Client: My target is a Bacteroidales protein containing a peptidase S9 prolyl oligopeptidase catalytic domain: MSSRPSFIVSVYPVVTMTDETIVHNRSRTALLGRHRKDTSLRRKLSMELDIPSDMPPVFLVNCLDDPTVDYRNSVVMDYALTESGIPHKYIQFPTGGHGFGASSPQADWFPLFLDWFESLTASGSGE

My starting nanobody is: QVQLVESGGGLVQAGGSLRLSCAASGFTDRLIELRWYRQAPGKEREWVAAIVAASGVTYYADSVKGRFTISRDNAKNTVYLQMNSLKPEDTAVYYCNVERVGEGFRIEEYWGQGTQVTVSA

How does it sit?

Consultant: All structures and binding effects here are computed predictions, not measurements. Numbering runs sequentially along each chain, without an antibody scheme. The binder's CDR1 and CDR3 cover a helical stretch carrying target Y71, R72, V76, Y79 and E83. CDR2 lies against target L64, Q92 and P94, while CDR3 also reaches the target loop around D19.

Client: What happens with V57Y and E99W in the binder?

Consultant: V57 rests against target L64 and P94, and E99 forms a salt bridge with target R72. Predicted affinity increases, making this the working design. Y57 keeps the same partners and W99 lies against R72, although binder E33 also loses its bridge to R72. The aromatic rings may bury more surface, but their contributions cannot be separated.

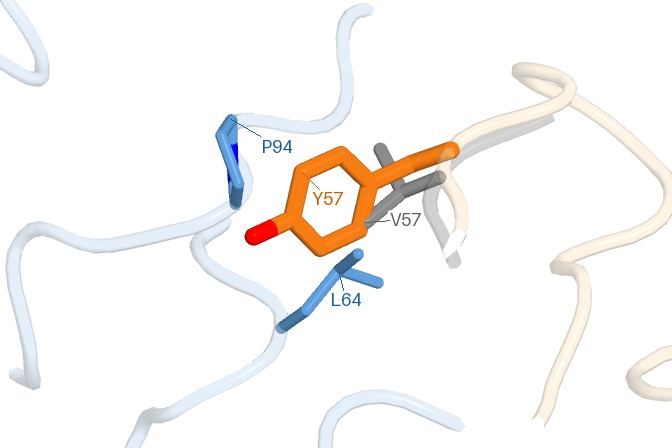
V57Y beside target L64 and P94, with the old side chain gray, the new one orange and target residues blue. In every panel, a dashed line is a polar contact in that particular model; the text goes by what most predictions agree on, which may be fewer bonds.

Client: And F105Y with I107E?

Consultant: F105 nestles among target E48, Y79, A80 and E83. I107 touches target I22 and makes a backbone hydrogen bond to D19. The design ranks far lower, with no reliable placement. Plausibly, an added hydroxyl or negative charge is costly near these acidic residues.

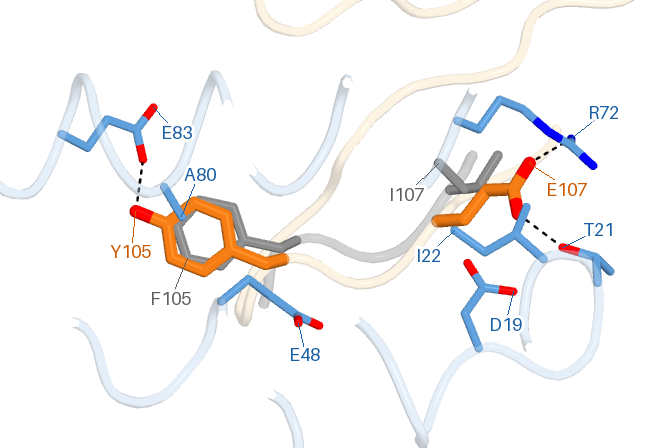
F105Y and I107E among target D19, I22, E48, A80 and E83.

Client: How about I32T and G104N?

Consultant: I32 contacts Y71, R72 and V75 on the target helix, while G104 grazes target L49. By the model, this design is far less likely to bind, and its contacts are uncertain. Threonine may be too polar there, or CDR3 may need glycine's flexibility.

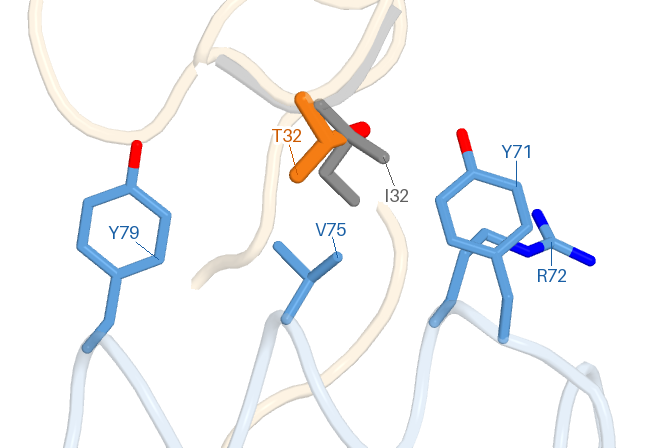
I32T, overlaid on the earlier design's pose, near target Y71, R72, V75 and Y79.

Client: What do A54T and Y57V do in CDR2?

Consultant: A54 just reaches target Q92, and Y57 covers target L64 and P94. Predicted affinity is far lower, and no dependable complex emerges. Losing the ring may matter, but the starting design docks with valine there, so T54 could share the blame.

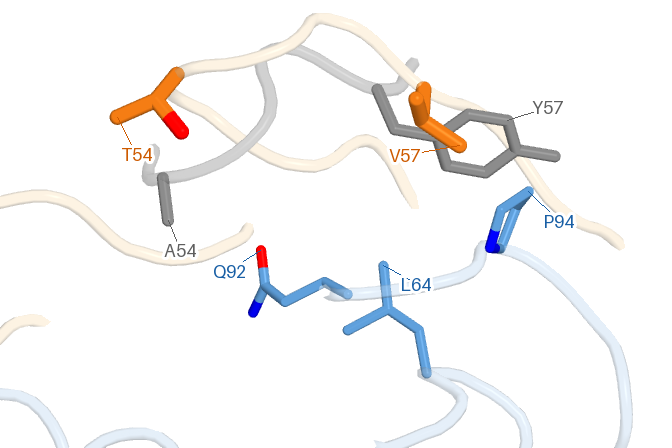
Y57V and A54T with target L64, Q92 and P94.

Client: What about E33F with I107V?

Consultant: E33 hydrogen-bonds to target Y71, and I107 meets the target loop at D19 and I22. The predicted effect is strongly negative, leaving no trustworthy structure to inspect. Phenylalanine cannot make that hydrogen bond and valine has less reach, so either could be responsible.

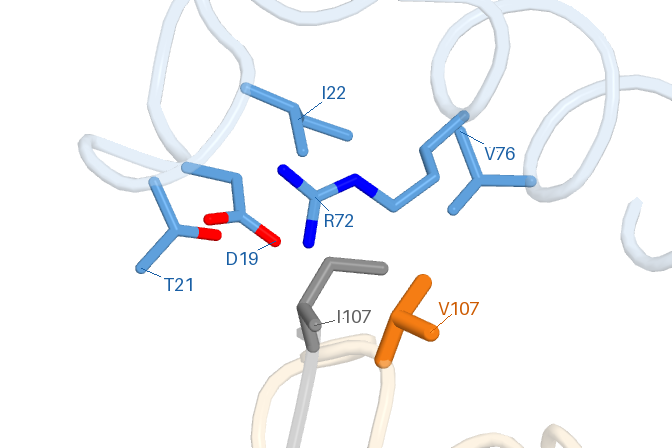
I107V near target D19, T21, I22, R72 and V76.

Client: And V101P with F105R?

Consultant: V101 leans on target V76 and Y79, next to F105's patch of E48, Y79, A80 and E83. Predicted affinity decreases sharply, and the binder's position becomes uncertain. Proline might distort CDR3, while arginine may replace a flat, nonpolar ring poorly despite the nearby acids.

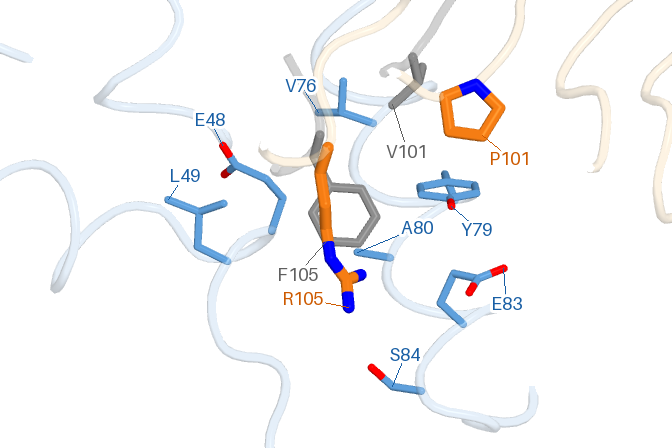
F105R and V101P with target E48, V76, Y79, A80 and E83.

Client: How do R30W and L31W fare in CDR1?

Consultant: R30 lies along target Y79 and forms a salt bridge with E83; L31 makes a backbone hydrogen bond to Y79. Predicted affinity is essentially unchanged, so neither is kept. W30 contacts both Y79 and E83, and W31 retains the backbone bond. Elsewhere, binder S55 gains contact with target Q92, while V101 loses target V76. Gains and losses may cancel.

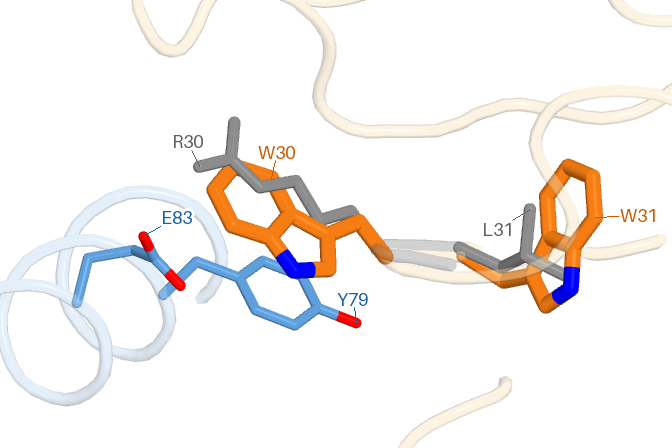
R30W and L31W beside target Y79 and E83.

Client: What about L31I and A54L?

Consultant: L31 has that backbone bond to target Y79, and A54 only brushes target Q92. This ranks higher and becomes the working design. L54 settles against target strand residues Y90 and Q92, and binder E33 fits closer to target Y71, though I31 loses the backbone bond. Leucine probably fills space that alanine leaves empty, but its effect is not isolated.

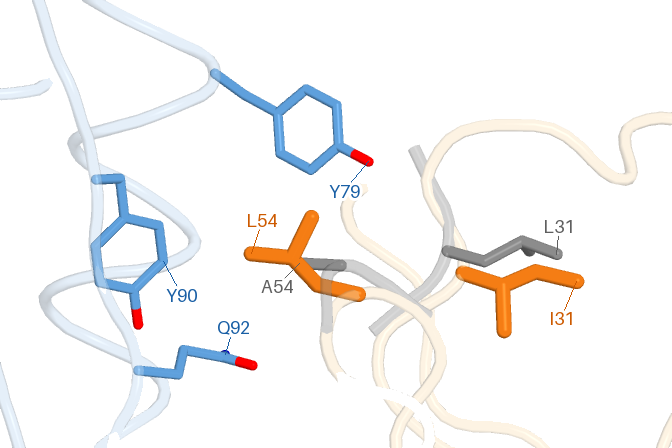
A54L and L31I with target Y79, Y90 and Q92.

Client: And I32V with S55T?

Consultant: I32 sits against target Y71, R72 and V75, and S55 hydrogen-bonds to target Q92. The predicted effect is positive, so both join the working design. V32 keeps the same neighbours, T55 loses the hydrogen bond, and binder I107 gains contact with target V76. A smaller residue at 32 might let the loops seat better, though the contacts offer no clear explanation.

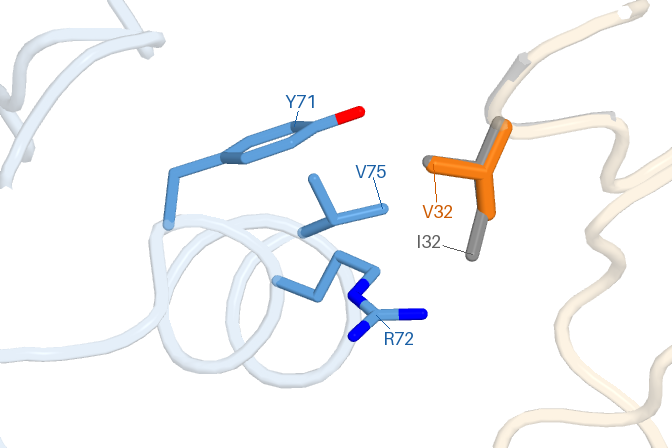
I32V against target Y71, R72 and V75.

Client: What if V32I and W99E restore those starting residues?

Consultant: V32 touches target Y71, R72 and V75, and W99 flanks R72. Predicted affinity decreases, so V32 and W99 stay. I32 has the same partners, and both E99 and E33 form salt bridges with R72, but binder R35 again sits near that positive charge. Repulsion and the cost of stripping water from charges may outweigh the bridges; the bulkier I32 could also contribute.

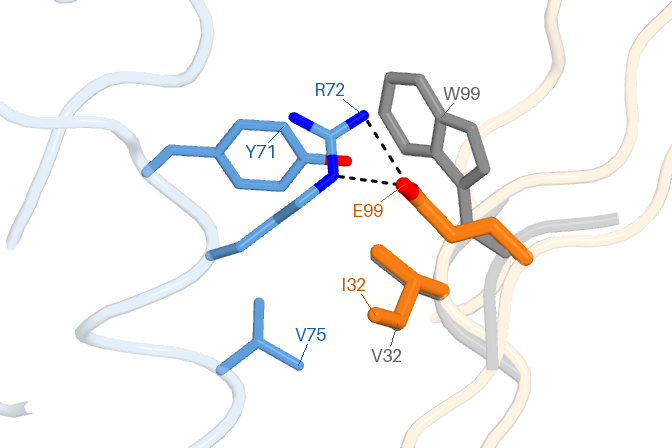
V32I and W99E around target Y71, R72 and V75.

Client: How about G104Q and R106Y?

Consultant: G104 skims target L49, and R106 has only glancing contact with target T18, D19 and E20. The design ranks about level and is not carried forward. Q104 hydrogen-bonds to target R43, and Y106 rests on T18 and D19. These new contacts may be too exposed to add much.

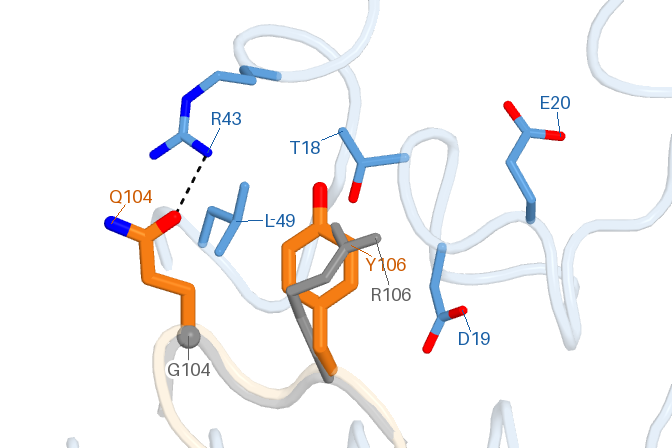
R106Y and G104Q with target T18, D19, E20, R43 and L49.

Client: What comes of Y59L with V101R?

Consultant: Y59 contacts target L64, and V101 contacts target V76 and Y79. The model makes binding much less likely and gives no credible arrangement. A long, charged arginine probably suits that nonpolar patch badly, although losing the ring at 59 may also hurt.

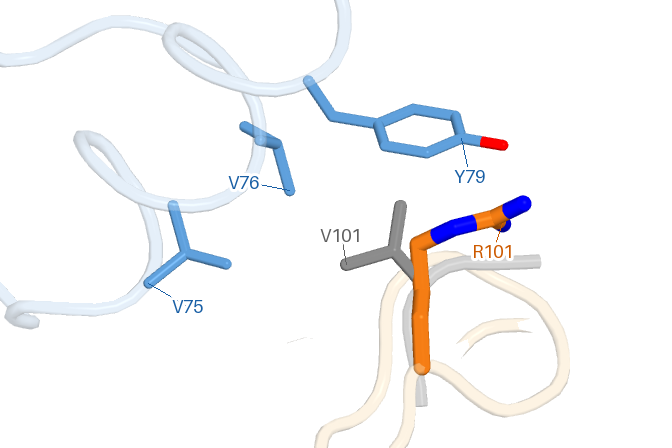
V101R near target V75, V76 and Y79.

Client: And R106G with I107A?

Consultant: R106 hardly engages the target loop, whereas I107 now touches target T21, I22, R72 and V76, besides its backbone bond to D19. Predicted affinity decreases steeply, with no well-defined complex. Alanine may leave a gap between target loop and helix, and glycine may loosen CDR3.

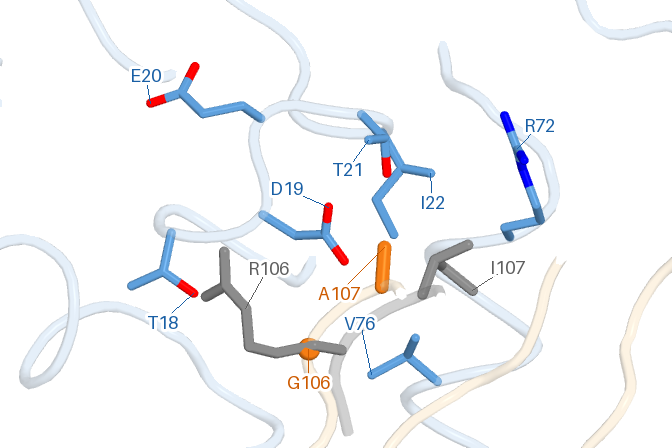
I107A and R106G among target D19, T21, I22, R72 and V76.

Client: What about R30Y and T55R?

Consultant: R30 pairs with target E83 and lies along Y79, while T55 sits at the fringe of target Q92. This design ranks lower. Y30 keeps the Y79 contact without the salt bridge, and R55 gains nothing at Q92, so the lost charge pair is a plausible cause.

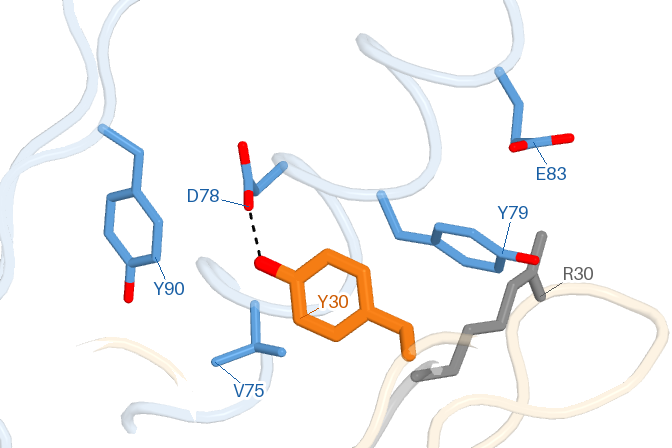
R30Y with target V75, D78, Y79, E83 and Y90.

Client: And R30V with F105N?

Consultant: Both old residues engage target Y79 and E83, and F105 also covers E48 and A80. The predicted effect is negative. V30 and N105 still touch Y79, and N105 hydrogen-bonds to the backbone of E48. That bond apparently cannot repay the loss of the salt bridge and the ring's broad contact.

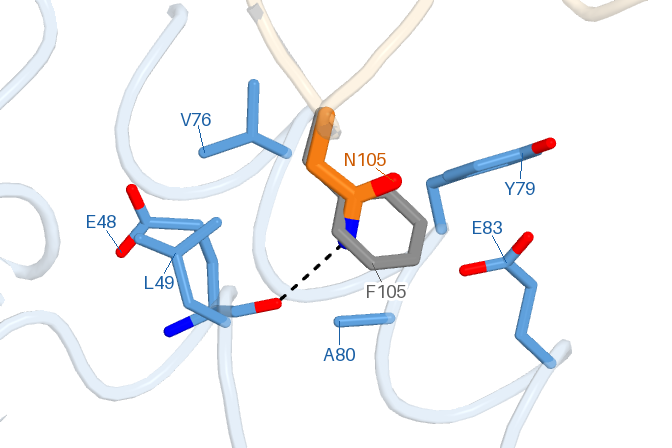
F105N among target E48, V76, Y79, A80 and E83.

Client: Which design is best overall?

Consultant: The working design, carrying L31I, I32V, A54L, S55T, V57Y and E99W, has far higher predicted affinity than the start: QVQLVESGGGLVQAGGSLRLSCAASGFTDRIVELRWYRQAPGKEREWVAAIVALTGYTYYADSVKGRFTISRDNAKNTVYLQMNSLKPEDTAVYYCNVWRVGEGFRIEEYWGQGTQVTVSA

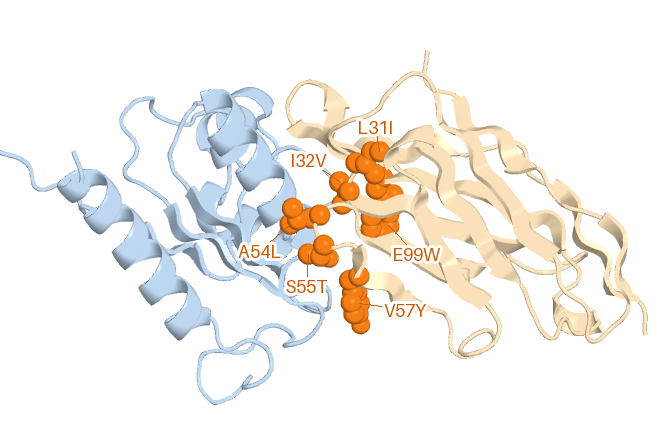
The whole final complex, target pale blue and binder pale orange, with side chains that differ from the start as orange spheres.

Client: What does this target want from a binder?

Consultant: The predictions favor closely fitted nonpolar side chains, though the mutations come in pairs, so each position's role is inferred. Against the target helix, they favor compact V32 and V101, aromatic F105, and W99 beside target R72, with I107 spanning helix and loop. In CDR2, they favor L54 against target Y90 and Q92, and the rings of Y57 and Y59 over target L64. The polar links to keep are binder R30 to target E83, E33 to target Y71, and the I107 backbone to target D19.

They argue against polar or charged replacements at binder positions 32, 101, 105 and 107, proline at 101, and shortening I107. Extra salt bridges or hydrogen bonds do not reliably raise predicted affinity, especially when they come at the expense of an aromatic contact.